Q: A phenylalanine sits on a strand of this target, beside a helix bearing several nonpolar side chains. The target is a response regulator receiver domain protein from Holdemania, and the binder is a 73-residue helical minibinder.

Target sequence: MNHIAIIEDELETAHQYHDLLESYLHQRQRCAVIDLYPQGKTFLESFRKQYDLLLMDIQMDEMDGIETARYVRKQDPEVCLIFITSMEQFAIQGYQVEAFRYLLKPLNPEELFSALDKAYARIDKAAPQRILIRTLEGETQLEVNQIEYAEIRQRQLWIHCGVQLYRCNMTLNRFEELLNNPDFFRCHEGYLIHMKYVRRFGRQEVIMNSEAVIPVSRMKKNDFLAAFARYVGARQDV

Starting binder: MGELIIEVVDEIYDKVGDDYIDPEVIPMIYVAQQLADQRKDKMSEEDFKKYLEEKADEFVEEYEEIKEEKKNE

This is the structural model for those sequences.
């Protein structure tokens, strides 16, 4: 049973959003408990990480939706946030709260339903992924979330998983096919990075969380930025 | 496409002069990219290019303001 909250200070608008959500759930044959909150403060007093999705108006009188979401993220970095706003300029202030989607007022039901479909896809796919790989020391299962990057060195594949390092007789192309995961990007002929672990990027390279400096081919620069945007969008709805 | 993201990143390197960009800036730009994409079919190609340039300039200004705020925290 999924739990959804609507945070909106105008009662008529809150009921409109509730009716749209009920129509969506009925149409998709899903069940959810929907709670309505007229204020961000009241919502936060009740919030115990019980929600899968928050539908939140940015423009509220006492505590705006961005401020409310900031407090939510201190407790729950994973809940899907969908903002509804009449003003584009709030986009910058929302980046720190990792919103899943921003929707413009007046709300288009087709855009809302599309955003909800993508949000549910993310909620349904929360389980960790593992792959079986033959290393030089034997077969092992790797958690895909732990793979930071892979590289070709001395004609061998080297897979970096935090402090663990695995060596394989496998091409980078074959490894990329085995992963079959859009969160990884082939930034260079000899490197495959997990975009989750990019700490900083420059014109010709990325700095990974491990401090590894990984080249980005000049021909891949625009492709990398596009892939990184899609990666962000998959976590924030594309 | 990510056309706004590319323009803002290039502008940060060239105009602001940073050697490296914090990936936290990409979510900022991405939200604006979503909004720009919703407008793309509602204006001419020439008007859309001008819109993107104006939004990129606005984002670079706000990027610099956010950067200053973090430096003071």
């Amino acid at each position: 049973m999924n739990h959804i909250a609507i945070i909106e200070d105008e009662l008529e608008t809150a009921h409109q959003y509730h009716d749209l959500l009920e129509s969506y759930l009925h149409q998709r044959q899903r069940c959810a408990v929907i709670d309505l909150y007229p204020q961000g403060k009241t919502f936060l007093e009740s919030f115990r990480k019980q929600y899968d999705l928050l539908l939140m108006d940015i423009q509220m009188d006492e505590m705006d939706g961005i401020e409310t979401a900031r407090y939510v993220r201190k407790q729950d970095p994973e809940v899907c946030l969908i903002f509804i706003t009449s003003m584009e300029q709030f986009a910058i202030q929302g980046y720190q709260v990792e919103a899943f989607r921003y929707l413009l007022k007046p709300l288009n039901p087709e855009e809302l339903f599309s955003a909800l479909d993508k949000a549910y896809a993310r909620i349904d796919k929360a389980a960790p992924q593992r792959i079986l790989i033959r290393t030089l020391e034997g077969e092992t299962q790797l958690e895909v979330n732990q793979i930071e990057y892979a590289e070709i060195r001395q004609r061998q594949l080297w897979i970096h998983c935090g402090v663990q390092l695995y060596r394989c007789n496998m091409t980078l192309n074959r490894f990329e096919e085995l992963l079959n995961n859009p969160d990884f990007f082939r930034c260079h002929e000899g490197y495959l990075i997990h975009m989750k672990y990019v700490r900083r990027f420059g014109r010709q390279e990325v700095i990974m969380n491990s401090e590894a400096v990984i080249p980005v081919s000049r021909m891949k620069k625009n492709d990398f930025l596009a892939a990184f945007a899609r990666y962000v969008g998959a976590r924030q709805d594309v | 496409m990510g056309e706004l993201i590319i323009e803002v990143v290039d502008e940060i390197y060239d105009k602001v002069g940073d050697d490296y960009i914090d990936p936290e800036v990409i979510p900022m730009i991405y939200v604006a990219q979503q909004l720009a994409d919703q407008r793309k079919d509602k204006m001419s190609e020439e008007d859309f290019k001008k819109y993107l340039e104006e939004k990129a300039d606005e984002f670079v200004e706000e990027y610099e303001e956010i950067k200053e705020e973090k430096k003071n925290e």

How do the two fit together?

A: Every structure and outcome here is a computed prediction, with no measurement behind it. That phenylalanine is the target's Phe201, contacted by the binder's Val9, Ile21 and Ile26. The binder's first helix and the following loop cover this region, while its second helix runs across to the target's Ile92, Tyr102 and Leu104. Each candidate is compared with the working design, the best sequence so far.

Q: What does E24P do, in the binder's second helix?

A: It is predicted to destabilize the complex. Glu24 only grazes the target's Tyr95, and the proline candidate cannot be placed reliably on the target. Proline may distort the local backbone, but that is a guess.

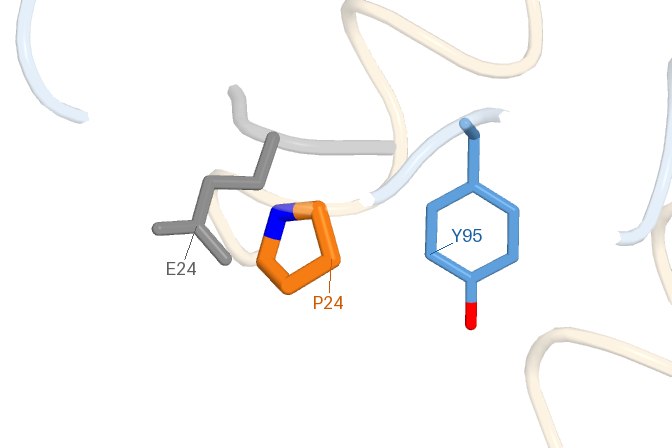
The E24P substitution beside target Tyr95, with the old side chain in gray, the new one in orange and target residues in blue. Throughout, dashed lines are the polar contacts of just the one model drawn; only those that persist from model to model count as bonds in the text.

Q: And E24Q at the same position?

A: This too is predicted to destabilize the complex, again leaving the binding arrangement uncertain. Glutamine keeps roughly the shape of glutamate, so backbone distortion is an unlikely explanation for both results. The loss of negative charge could be the common cause.

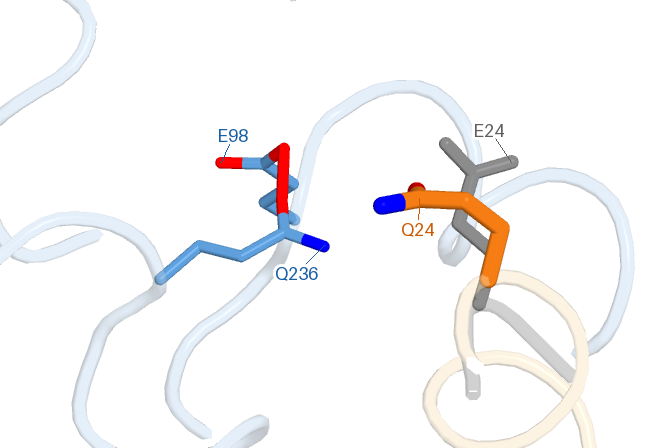
E24Q, shown with target Glu98 and Gln236.

Q: What about I21V, in the loop before that helix?

A: The prediction is a less stable complex. Ile21 rests against the target's Phe201, and their backbones share a hydrogen bond. The valine candidate has no dependable placement, perhaps because a shorter side chain anchors the loop less well.

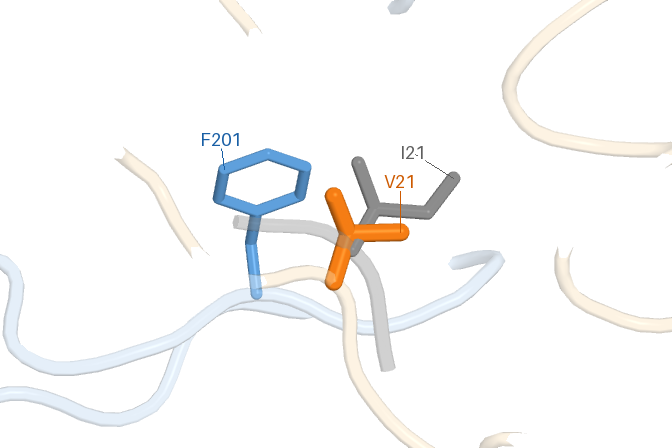
I21V next to target Phe201.

Q: How does V31I fare, midway along the second helix?

A: Predicted stability is about the same. Val31 touches the target's Ala91 and Tyr102, whereas isoleucine finds no consistent partner. Elsewhere, binder Tyr20 picks up target Phe201, which may compensate. The substitution is not kept.

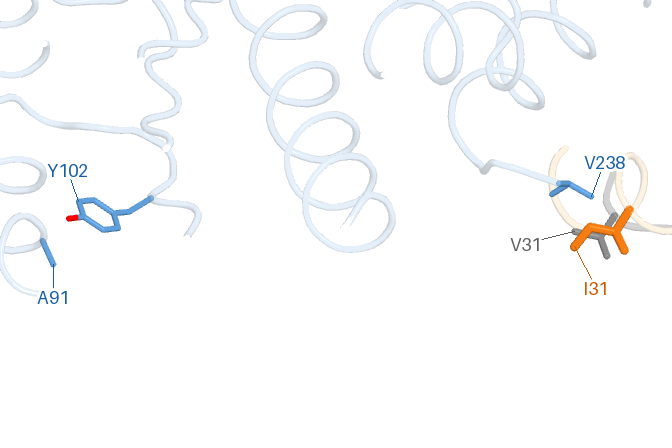
V31I with target Ala91, Tyr102 and Val238.

Q: What happens with M28E, one turn earlier?

A: It is predicted to neither stabilize nor destabilize the complex appreciably. Met28 lies against the target's Ile92 and Tyr95, while glutamate merely brushes Tyr95. The binder's Phe59, Glu62 and Ile66 also lose their hold on that patch, which suggests it contributes only modestly. Met28 stays.

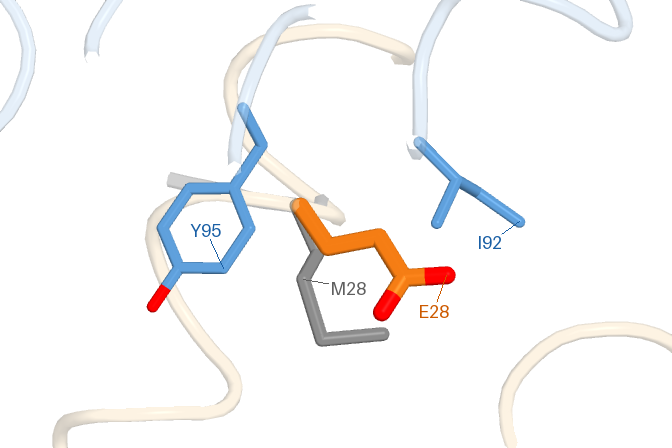
M28E beside target Ile92 and Tyr95.

Q: Back in the loop, what does I21E do?

A: It is expected to destabilize the complex. No trustworthy arrangement emerges, so the new contacts are unknown. Glutamate would put a charge where isoleucine meets the ring of target Phe201. Together with the valine result, this suggests the position needs enough nonpolar bulk.

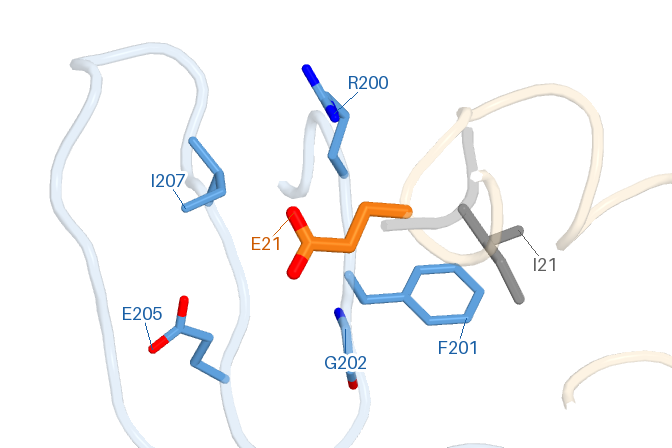
I21E laid onto the earlier design's pose, with target Arg200, Phe201, Gly202, Glu205 and Ile207.

Q: And V31L?

A: Modelled stability hardly changes. Leucine keeps the contact with target Tyr102 and trades Ala91 for Gly94, Ala99 and Arg101. Meanwhile, the binder's Ile5, Ile6 and Ile66 give up contacts, possibly cancelling any benefit of the longer reach. The starting sequence remains the working design.

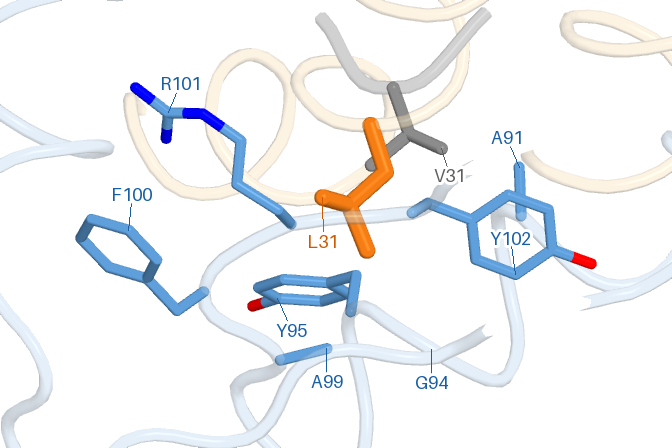
V31L among target residues including Ala91, Gly94, Ala99, Arg101 and Tyr102.

Q: What comes of P27K, in the second helix?

A: It is predicted to stabilize the complex, and this candidate becomes the working design. Pro27 touches the target's Val232; lysine keeps that contact and adds a salt bridge to target Glu98. The charge pairing may help, as may removing a proline from a helix. Binder Tyr20 and Val31 also gain contacts, although the first helix loses some.

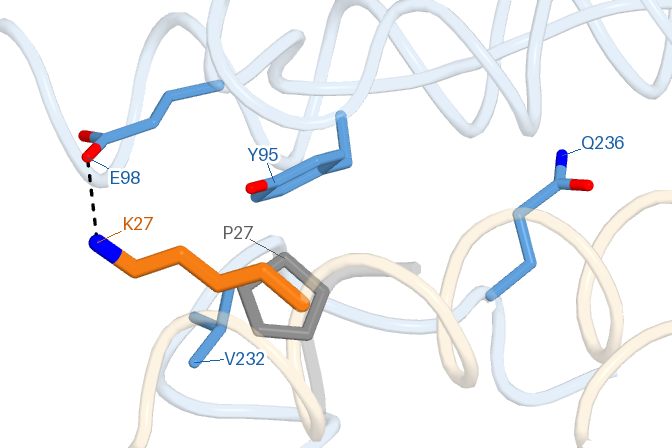
P27K with target Tyr95, Glu98, Val232 and Gln236.

Q: How about Y30D, a turn further along?

A: Destabilization is the predicted result. In the working design, Tyr30 lies against the target's Ala229, Gly233 and Arg235 and hydrogen bonds to the backbone of Ala234 and Arg235. The aspartate candidate's placement is uncertain. A short, charged side chain probably cannot cover that surface as an aromatic ring does.

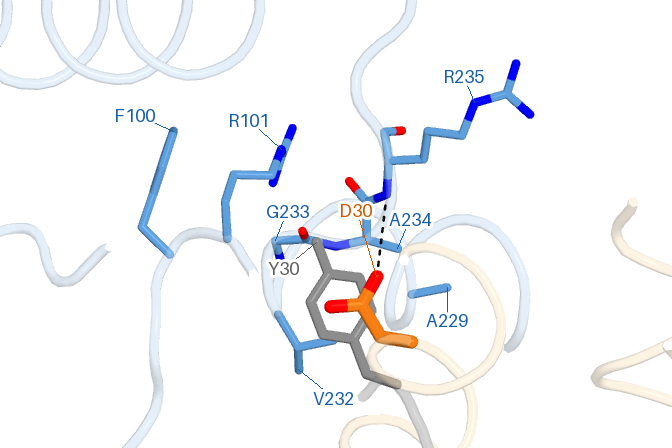
Y30D with target residues including Ala229, Gly233, Ala234 and Arg235.

Q: What does I26M do, in the same helix?

A: This substitution is predicted to stabilize the complex and is carried forward. Ile26 contacts the target's Phe201, Phe228 and Ala229. Methionine retains these and also reaches Leu225 and Val232, so its longer, flexible chain seems to fill the nonpolar pocket better. Nearby, binder Ile5 regains target Ala229, and binder Val9 and Ile21 settle against Phe201, while Pro23 loses touch with it.

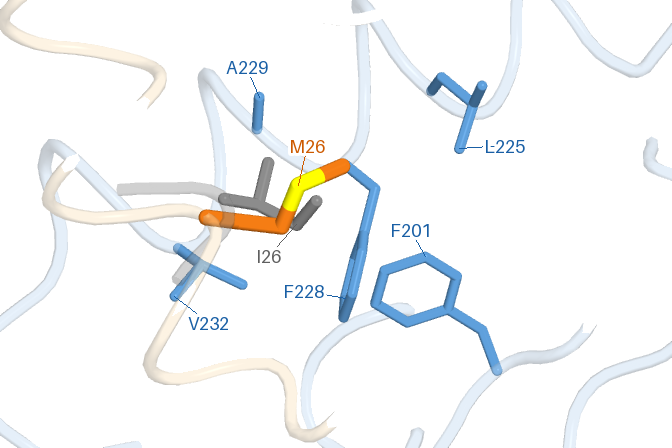
I26M among target Phe201, Leu225, Phe228, Ala229 and Val232.

Q: With that working design, what about E24L?

A: It is predicted to destabilize the complex severely. Glutamate's faint touch on target Tyr95 gives way to no lasting contact, and the binder's Val9, Lys27 and Val31 lose packing against target Phe201, Glu98 and Ile92, respectively. The contacts at position 24 itself do not explain so large an effect. Every replacement tried there removes a negative charge, so an electrostatic role is plausible.

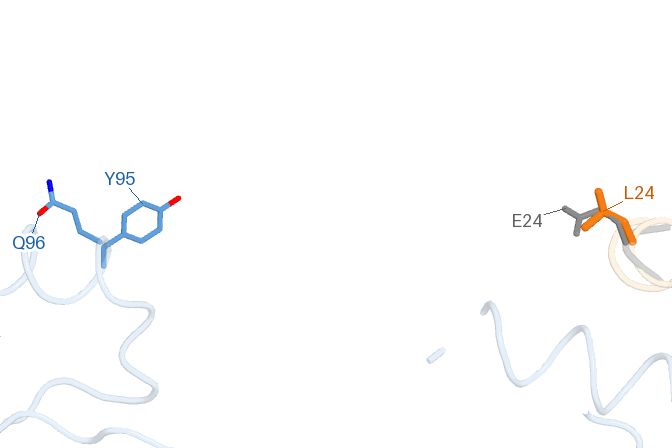
E24L beside target Tyr95 and Gln96.

Q: What is the effect of Y13F, in the first helix?

A: The complex is predicted to become more stable, so Phe13 joins the working design. Tyr13 hydrogen bonds to the backbone of target Phe201 and Gly202. Phenylalanine gives up those bonds but adds packing against Phe201, while keeping its contacts with Gly202 and Arg203 and its backbone hydrogen bond to Arg203. Nonpolar contact may be worth more here than a hydroxyl that must shed water to bind.

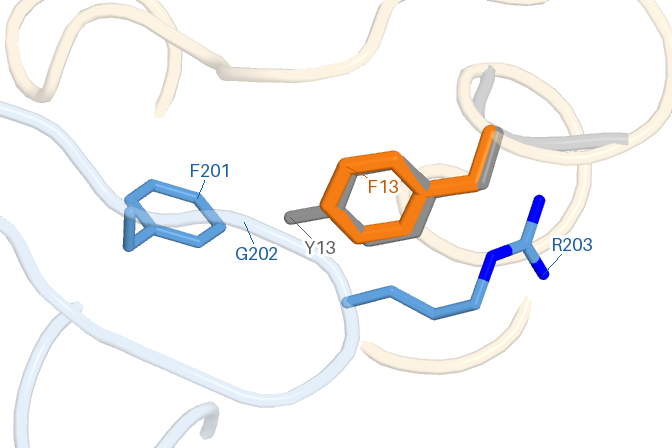
Y13F with target Phe201, Gly202 and Arg203.

Q: And V25T, early in the second helix?

A: It is predicted to stabilize the complex and is kept. Neither valine nor threonine touches the target consistently, so the effect is presumably indirect. Binder Lys27 exchanges its salt bridge with target Glu98 for a hydrogen bond to the backbone of target Arg235. Binder Leu35 and Glu62 gain packing, while Pro23 and Val31 lose some. These shifts point to no single cause.

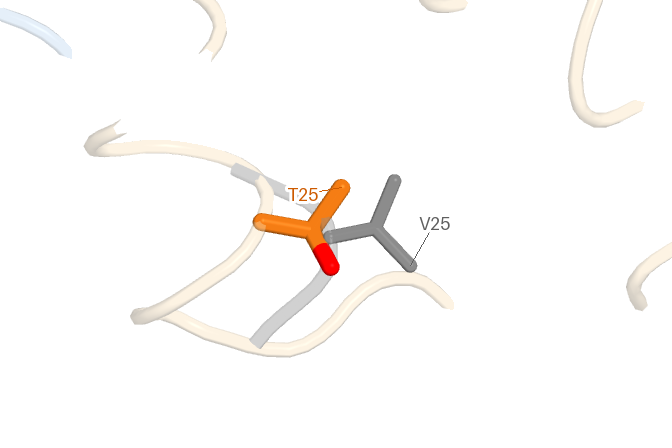
V25T, with no target residue close enough to be drawn.

Q: What does M1V do at the binder's amino terminus?

A: It leaves predicted stability essentially level. Met1 has no regular partner, whereas valine meets the target's Asn222, Leu225 and Ala226. Binder Ile6 loses Asn222 at the same time, so one contact may partly replace another. Met1 is retained.

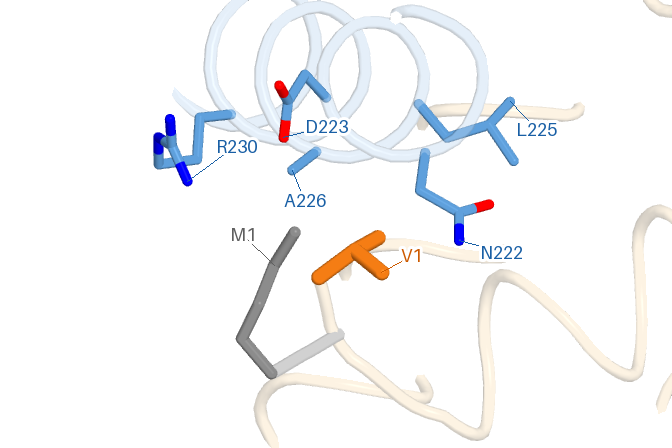
M1V with target residues including Asn222, Leu225 and Ala226.

Q: How does R39K fare, toward the far end of the second helix?

A: Little change in stability is predicted. Arg39 forms a salt bridge with target Glu88, and lysine holds no persistent contact. That bridge therefore seems dispensable, though the working design keeps arginine.

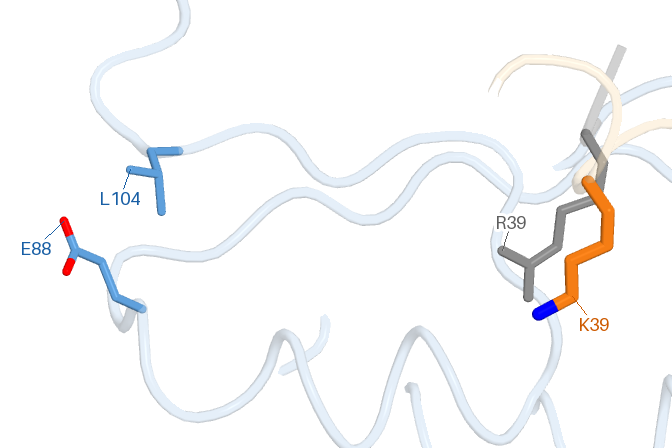
R39K with target Glu88 and Leu104.

Q: What about E62Q, in the third helix?

A: The prediction is neutral, and the substitution is not adopted. Glutamate and glutamine both lean on the target's Ile92, a contact that apparently does not depend on charge.

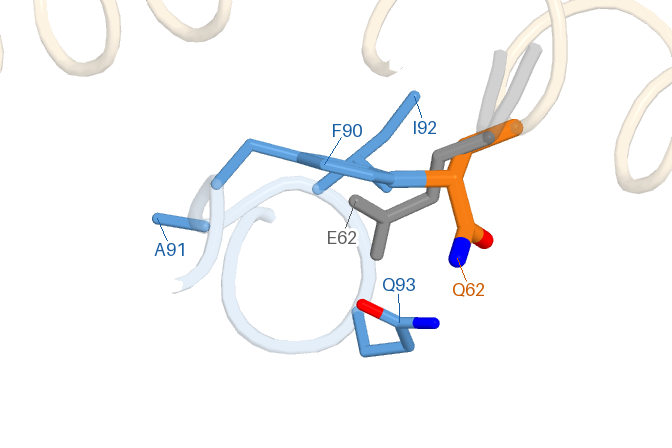
E62Q near target Phe90, Ala91, Ile92 and Gln93.

Q: Which design comes out best overall?

A: The one carrying Y13F/V25T/I26M/P27K. It is predicted to form a far more stable complex than the starting binder, and its interface is modelled with confidence.

Final binder: MGELIIEVVDEIFDKVGDDYIDPETMKMIYVAQQLADQRKDKMSEEDFKKYLEEKADEFVEEYEEIKEEKKNE

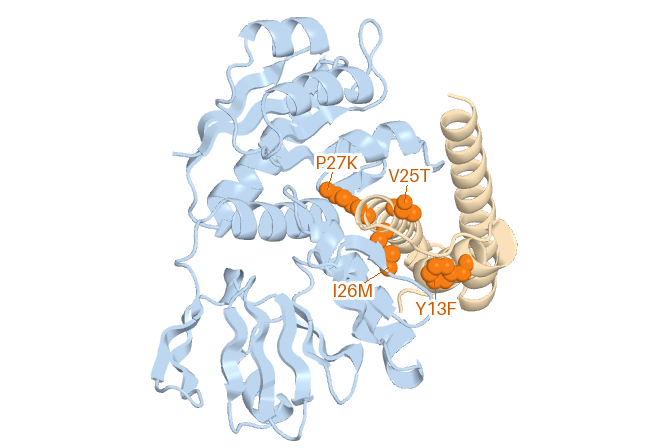
The whole final complex, with the target in pale blue, the binder in pale orange and the side chains that differ from the start as orange spheres.

Q: So what does this target want from a binder?

A: The predictions favor close nonpolar packing around target Phe201 and the neighboring helix. On the binder, that means phenylalanine at 13, isoleucine at 21 with its backbone paired to the target strand, and methionine at 26, supported by Val9 and Tyr20. They also favor lysine over proline at 27, tyrosine at 30 and, for less evident reasons, threonine at 25. Binder Asp10 and Asp14 pair with target Lys221 and Arg203, though no candidate tests their worth.

The substitutions tried at binder positions 1, 28, 31, 39 and 62 make little predicted difference, even when they add contacts. The predictions argue against shortening or charging Ile21, replacing Tyr30 with a small acidic residue, and giving up Glu24, which appears to matter despite hardly reaching the target.